# Fitting a minibinder to a RelE/ParE family toxin

How should a small protein cover a surface where hydrophobic side chains lie among charges of both signs? Burying nonpolar groups is generally rewarding, but taking water away from nearby charges has a cost. That is the problem posed by our target, a type II toxin-antitoxin system RelE/ParE family toxin from Nannocystis.

Target sequence: MSLPVRLSHFALADLSALYAFRDNLHPHGTHLRRLQLDLAIERLIRQIQEFPLAYPPWRANVRRIIHPRFFLAIFYTVPQDHIVVLGITDQRQDPRRLRFTAR

Starting minibinder, 74 residues: MSKKEKKKLKAKLAKEFTDEMNKELAKITGGEGEFDKEEFKKALKKLEKKFKGNPDFSEFIEEYKILYKKFFKN

The two are predicted to dock like this:
């Protein structure tokens, strides 16, 4: 049984920037196609849904999953019976610049 | 228009579309900071009507239908 997913407004805004500058996510500095990013995000979301508590705590109740190949990270929480995606970012981003941590 | 300028314009339009989605989602959720599949679908339907026939945003409508499947279906 997989938990339902909710998105934060911050995560939706992150997606806009992420797709616009997606080439930066590729570890070899090569072009990252839209479909590659689509599949990368889907893979991480499905892993979170299948194993919500398997990935390391990042801060307090926030957990972080990292893509095995791209510099892609998803930040999320698991309140009660669902998943809240807080951020979708380059894993190297300064934590203070994460949208969900500001204000 | 150069390739660089086209990429910048697309990024600007993508941000504008996302801002419109978040505005609509804020109305639907009553200002809550998060949304589910039904709220996302409702917001997207409203934007699809709002931007019907607008070539700047037709691509983003289809992209967000794909995002719906990735985040909420399965």
């Amino acid at each position: 049984m997989s938990l339902p997913v909710r998105l934060s407004h911050f995560a939706l805004a992150d997606l806009s920037a992420l797709y616009a500058f997606r080439d930066n996510l590729h570890p070899h500095g090569t072009h990252l196609r839209r479909l590659q990013l689509d599949l990368a995000i889907e893979r991480l979301i499905r892993q979170i849904q299948e194993f919500p508590l398997a990935y390391p705590p990042w801060r307090a109740n926030v957990r972080r999953i990292i893509h095995p190949r791209f510099f892609l990270a998803i930040f999320y929480t698991v309140p009660q019976d669902h998943i809240v995606v807080l951020g979708i970012t380059d894993q190297r981003q300064d934590p203070r610049r994460l949208r969900f941590t500001a204000r | 228009m150069s390739k660089k300028e086209k990429k910048k314009l697309k990024a600007k339009l993508a941000k504008e579309f996302t801002d419109e989605m978040n505005k609509e989602l804020a109305k639907i959720t009553g200002g809550e900071g998060e949304f589910d599949k039904e709220e996302f679908k409702k917001a997207l339907k409203k934007l699809e009507k709002k931007f019907k026939g607008n070539p700047d945003f037709s691509e983003f409508i289809e992209e967000y239908k794909i995002l719906y499947k990735k985040f909420f279906k399965n």

All structures and binding effects here come from calculation, not experiment. Each variant is made from, and compared with, the best design so far, called the reference. Mutations are always in the binder.

## The loop and its flanking helices

Q: Glu34, in the binder's loop, forms a salt bridge with target Arg6 and touches Val84. What does Glu34Arg do?

A: Predicted affinity decreases. The arginine still touches Val84 and makes a backbone hydrogen bond with Arg6, but the salt bridge is gone. Pairing positive charges is the likely cost.

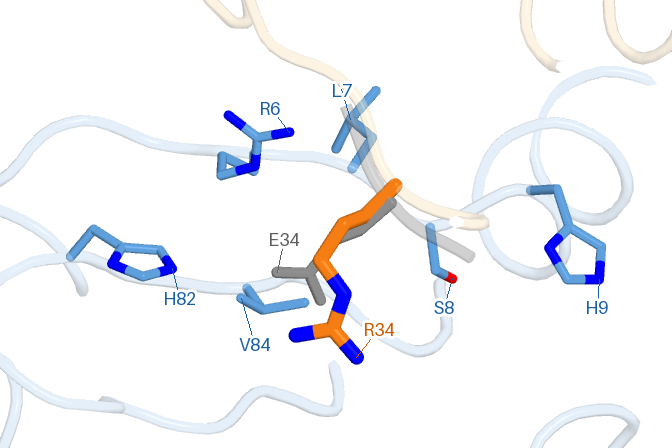
Glu34Arg near target Arg6 and Val84, with the old side chain gray, the new one orange and target residues blue. Throughout, dashed lines are the polar contacts of just the one model drawn; the description keeps to bonds found in a majority of the models.

Q: Next door, binder Phe35 lies against target Leu7, Ser8, His9 and Leu12. How does Phe35Tyr fare?

A: It is predicted to weaken binding. The backbone hydrogen bond to Leu7 survives, but the residue now packs only against His9. The added hydroxyl may keep the ring from settling into place.

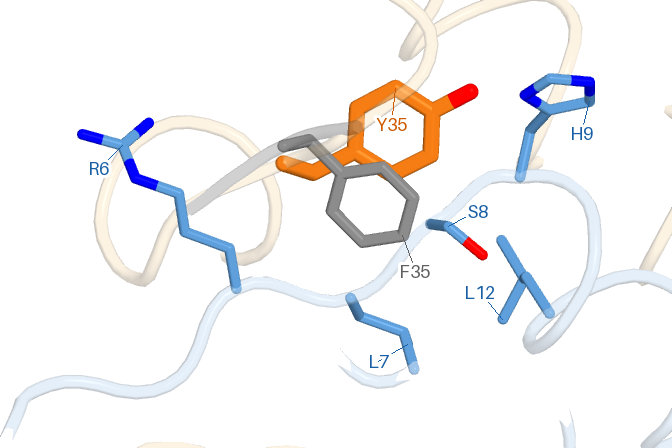
Phe35Tyr beside target Leu7, Ser8, His9 and Leu12.

Q: Binder Leu25 in helix 1 and Phe40 in helix 2 only graze target Leu12, with Leu25 also brushing His9. What follows from Leu25Lys/Phe40Val?

A: The calculation strongly disfavors the pair and finds no reliable bound arrangement. Such faint contacts do not explain this; one or both residues may support the binder's own fold.

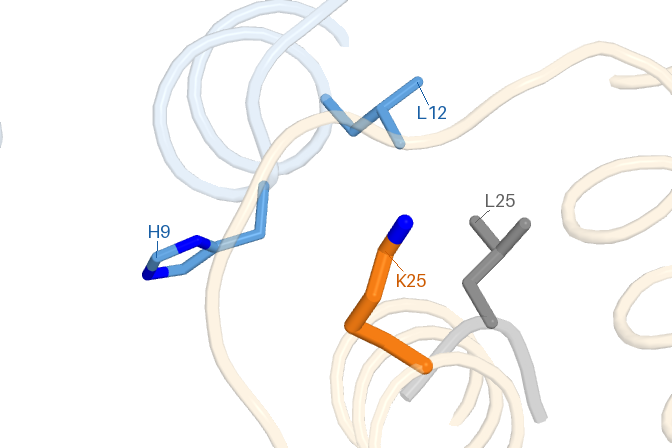
Leu25Lys near target His9 and Leu12.

Q: Asn22, in binder helix 1, hydrogen bonds to target His9 and touches Leu12. What about Asn22Tyr?

A: Predicted affinity decreases sharply, and the binder's placement becomes uncertain. A large, rigid ring may not fit here.

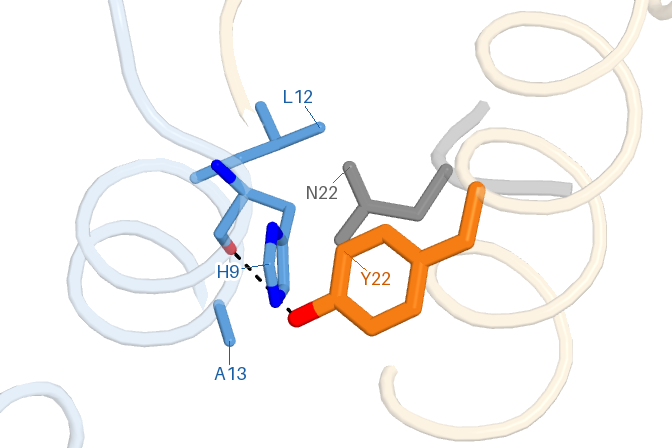
Asn22Tyr near target His9, Leu12 and Ala13.

Q: Binder Thr18, in helix 1, shares target Leu12 with the loop's Phe35. What happens with Thr18Glu/Phe35Lys?

A: This variant is predicted to bind far more weakly, with no dependable model of the complex. Charges probably suit the surface around Leu12 poorly, though neither mutation can be blamed alone.

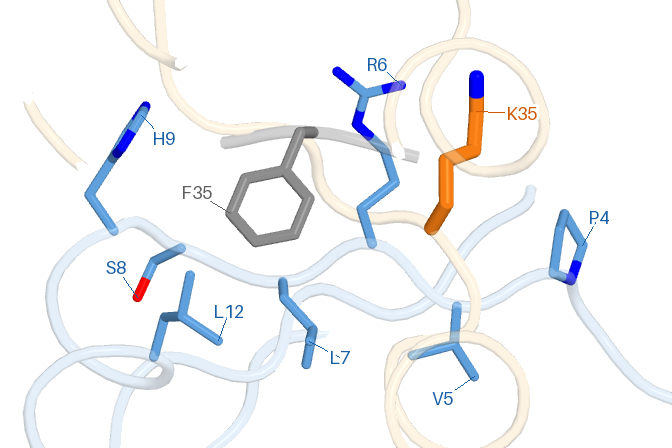
Phe35Lys, laid onto the earlier design's pose, near target Leu7, His9 and Leu12.

Q: Glu34Arg/Phe35Leu changes both the loop's partner for target Arg6 and its ring against Leu7 and Leu12. What is the result?

A: The combination is predicted to be very harmful, and no convincing complex emerges. The smaller side chain at 35 may compound the charge reversal already seen.

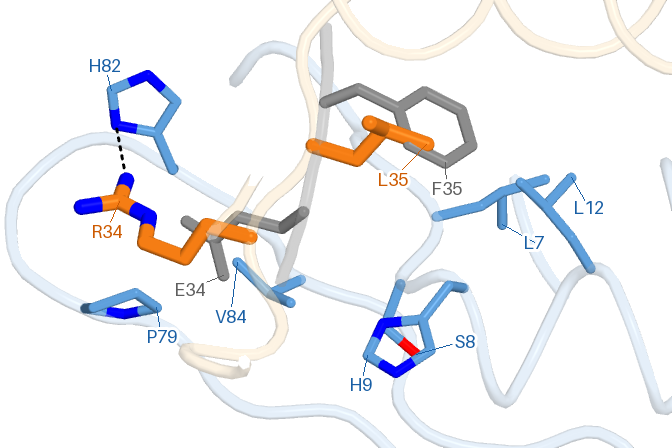
Glu34Arg/Phe35Leu near target Leu7, Leu12 and Val84.

## Helices 1 and 3 against the target's helices

Q: In binder helix 3, Glu63 forms a salt bridge with target Arg34. How does Glu63Val compare?

A: It is strongly disfavored by the calculation, leaving no trustworthy contacts to inspect. Valine cannot pair with arginine, but its branched shape also suits helices poorly, so charge need not be the cause.

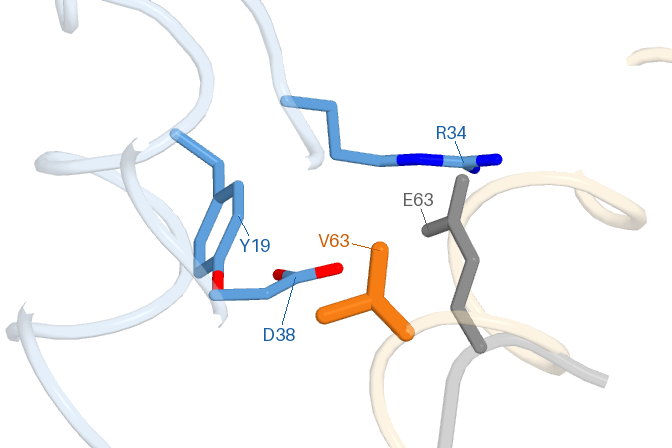
Glu63Val near target Tyr19, Arg34 and Asp38.

Q: Farther along that helix, Lys70 touches target Asp38 and forms a salt bridge with Glu42. What does Lys70Glu bring?

A: It is predicted to weaken binding greatly, and the binder cannot be placed with confidence. The new carboxylate is probably repelled by the target's acids.

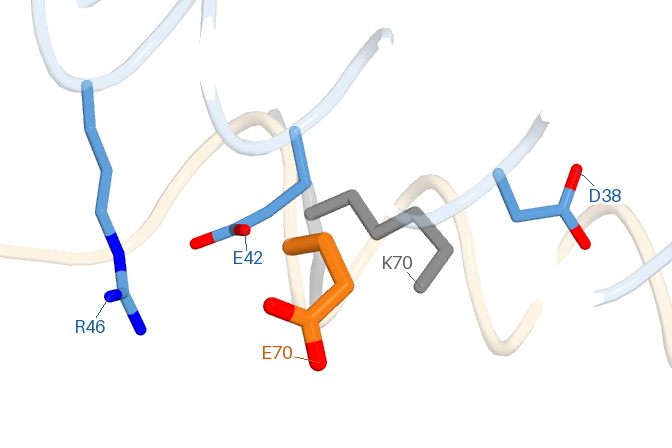
Lys70Glu near target Asp38, Glu42 and Arg46.

Q: Asn22Leu/Lys70Arg revisits the binder's partners for target His9 and Glu42. Which way does it go?

A: Predicted affinity increases, making this the reference. Leu22 gives up the hydrogen bonds but rests against target His9, Leu12 and Ala13. Arg70 keeps the salt bridge and adds a backbone hydrogen bond with target Arg46. Better nonpolar packing at 22 is plausible, but the contributions are not separated.

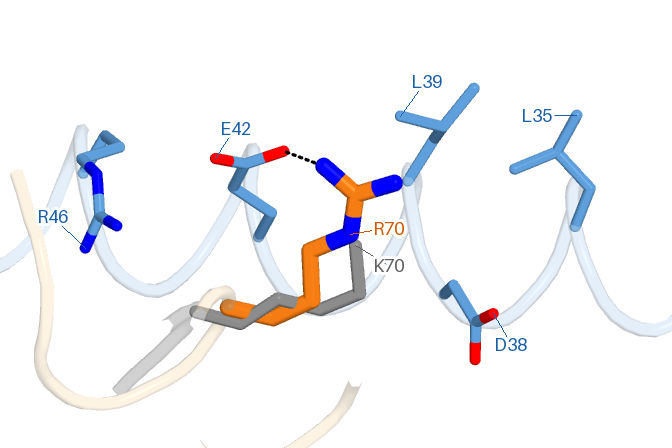
Lys70Arg near target Asp38, Glu42 and Arg46.

Q: Ala14, in binder helix 1, scarcely reaches target Ser16, while binder Arg70 pairs with Glu42. What of Ala14Met/Arg70Ile?

A: The variant is predicted to bind more tightly, and both mutations are carried forward. Met14 covers target Ser16 and Tyr19. Ile70 loses the salt bridge but lies against target Asp38, Ile41 and Glu42, keeping the backbone bond. Either may help by burying more nonpolar surface.

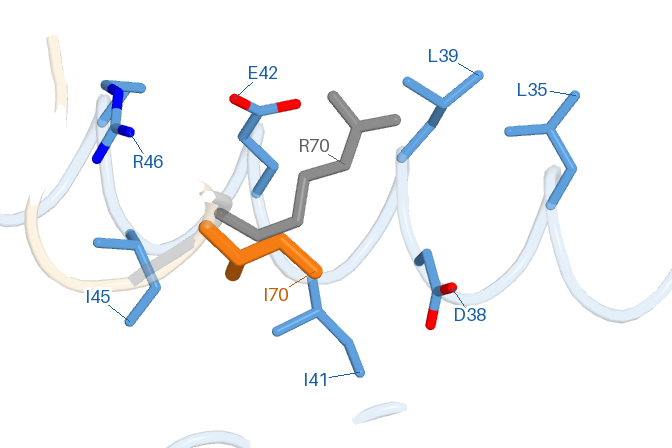
Arg70Ile near target Asp38, Ile41, Glu42 and Arg46.

## Along the target's first strand

Q: Binder Asp36 forms a salt bridge with target Arg6, beside Phe35 on Leu7 and Leu12. How does Phe35Leu/Asp36Phe do?

A: It is disfavored by the calculation. Leu35 retains the ring's partners and Phe36 touches Arg6, but binder positions 36 and 32 lose their salt bridges to it. Lost charge pairing may be responsible, although leucine could contribute.

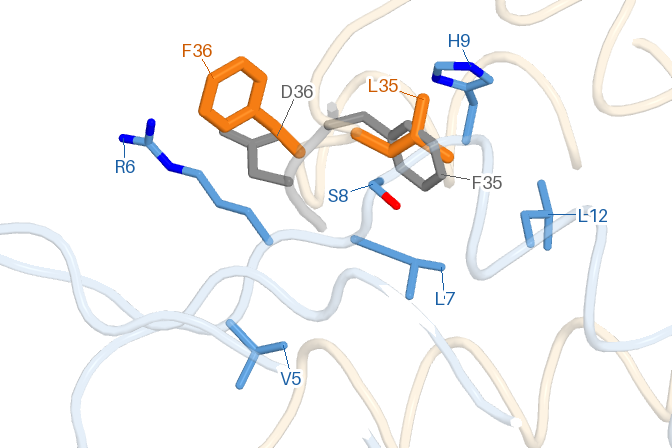
Phe35Leu/Asp36Phe near target Arg6, Leu7 and Leu12.

Q: Phe72, at the end of binder helix 3, rests on target Val5. What does Phe72Leu change?

A: Predicted affinity decreases steeply. Leucine hardly reaches Val5, suggesting that this position needs size as well as hydrophobicity.

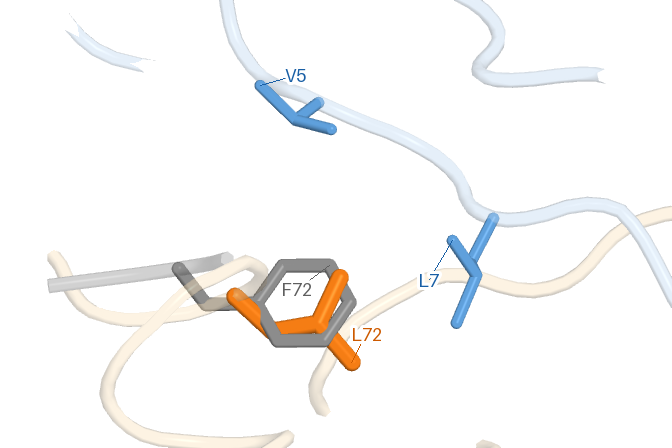
Phe72Leu near target Val5 and Leu7.

## Around target Tyr19 and Arg34

Q: Lys10, in binder helix 1, sits near the similarly charged target Arg34. What happens with Lys10Phe?

A: It is predicted to strengthen binding and joins the reference. The ring packs against target Tyr19, Ala20 and Arg34, probably replacing repulsion with useful burial.

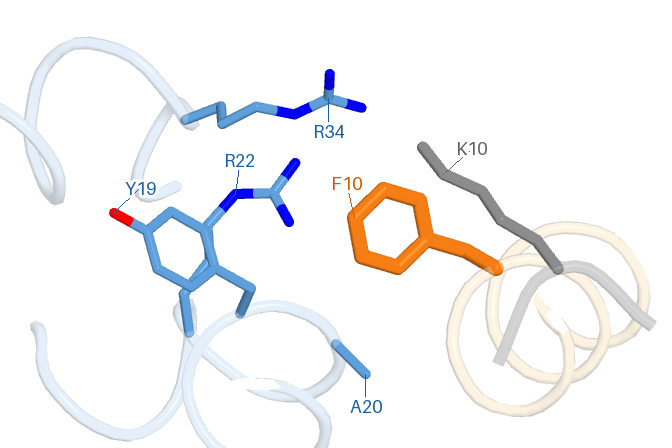
Lys10Phe near target Tyr19, Ala20 and Arg34.

Q: In binder helix 3, Glu59 pairs with target Arg34, and Phe71 sits among target Leu7, Ile41, Ile45 and Ile88. And Glu59Gln/Phe71Ala?

A: This pair is predicted to be harmful. Gln59 has no lasting target contact, Ala71 only skims the surface, and binder Phe10 loses its packing on Tyr19 and Arg34. Both the lost salt bridge and the vacated hydrophobic patch could matter.

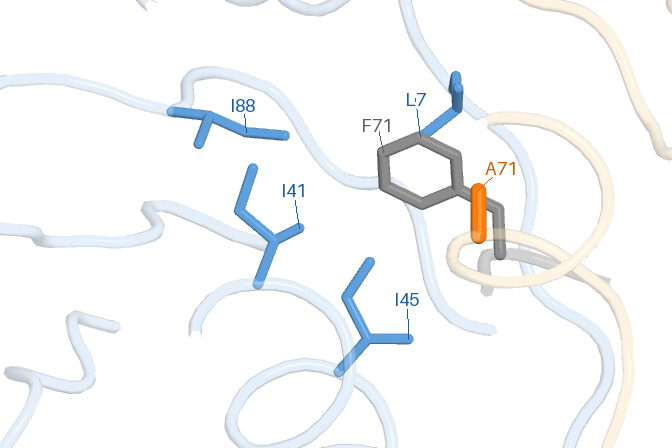
Phe71Ala near target Leu7, Ile41, Ile45 and Ile88.

Q: Binder Glu63 now hydrogen bonds to target Tyr19, touches Arg34 and lies near the acidic Asp38. Binder Ile70 covers Asp38, Ile41 and Glu42. Where does Glu63Leu/Ile70Leu land?

A: Predicted affinity is about unchanged, so the reference stays. Leu63 touches Tyr19, and Leu70 keeps isoleucine's packing partners without the backbone bond to Arg46. Relief of repulsion may offset lost bonds. Leucine also suits helices better than the valine tried at 63, though the backgrounds differ.

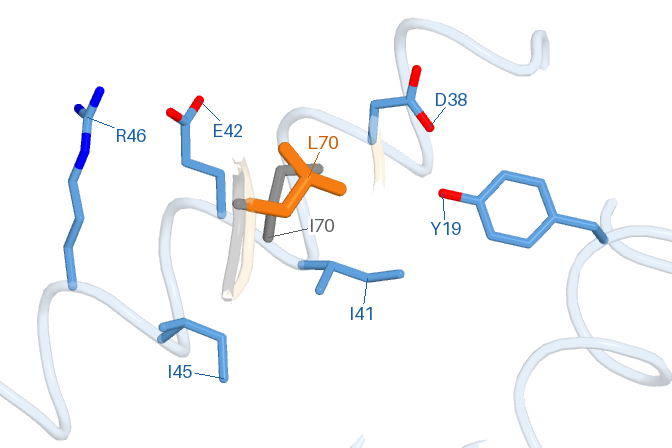
Ile70Leu near target Asp38, Ile41 and Glu42.

## The loop and the end of helix 3

Q: Binder Glu34 still pairs with target Arg6, and Phe35 still lies on Leu7 and Leu12. What does Glu34Trp/Phe35Trp do?

A: The variant is predicted to bind more weakly. Trp34 touches target Arg6, Ser8 and Val84, while Trp35 keeps the old ring's contacts. The extra surface may not repay the lost salt bridge, or the rings may crowd the loop.

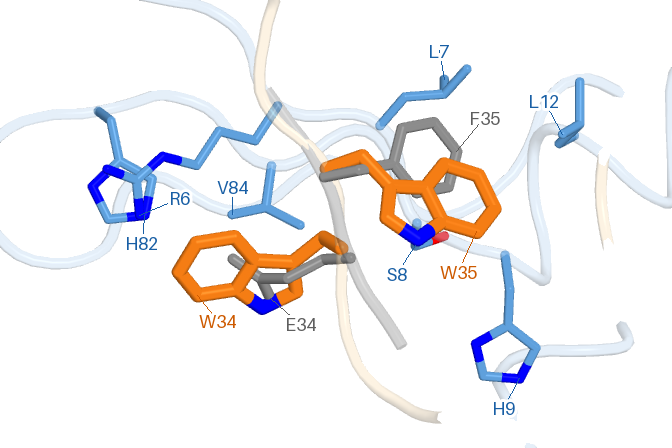
Glu34Trp/Phe35Trp near target Arg6, Ser8, Leu12 and Val84.

Q: Binder Ile70 lies against target Asp38, Ile41 and Glu42. What if Ile70Arg alone restores the earlier residue?

A: The calculation strongly disfavors it. Arginine regains the Glu42 salt bridge but loses the packing on Asp38 and Ile41. In this background, nonpolar contact appears worth more than the charge pair.

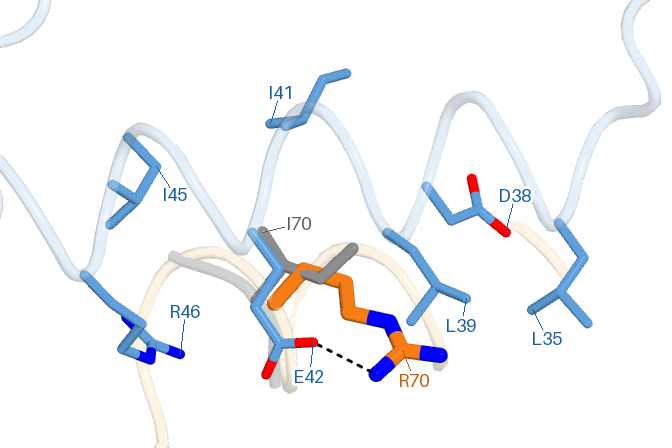
Ile70Arg near target Asp38, Ile41 and Glu42.

## The whole interface

The best design carries Lys10Phe/Ala14Met/Asn22Leu/Lys70Ile. It is predicted to bind far more tightly than the start, with a confidently modelled interface.

Final sequence: MSKKEKKKLFAKLMKEFTDEMLKELAKITGGEGEFDKEEFKKALKKLEKKFKGNPDFSEFIEEYKILYKIFFKN

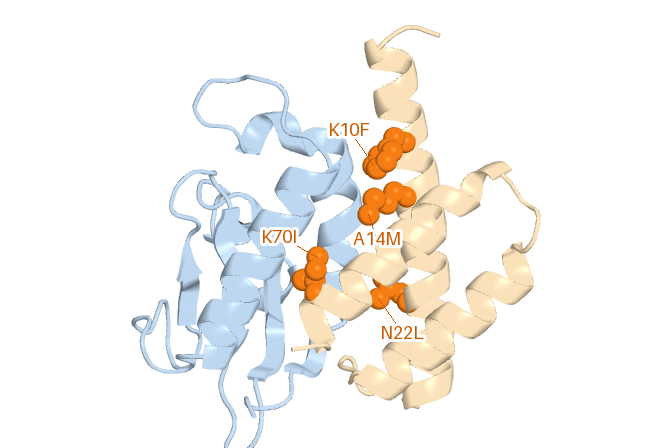
The final complex, with the target pale blue, the binder pale orange and side chains that differ from the start as orange spheres.

What does this target want? The predictions favor nonpolar side chains against its helices: binder Phe10 on target Tyr19 and Ala20, and Ile70, or perhaps leucine, reaching target Ile41. Binder Met14 and Leu22 fit this pattern, though neither is tested alone. Along the target's first strand, they favor phenylalanine at binder positions 35 and 72, and probably 71.

They also favor keeping acids opposite the target's arginines: binder Glu34 and, less certainly, Asp36 facing Arg6, and possibly Glu59 facing Arg34. They argue against arginine at binder position 34, tyrosine at 22 or 35, valine at 63, glutamate or arginine at 70, and shortening 72 to leucine. Binder Leu25 and Phe40 also seem best kept, however modest their contact with the target.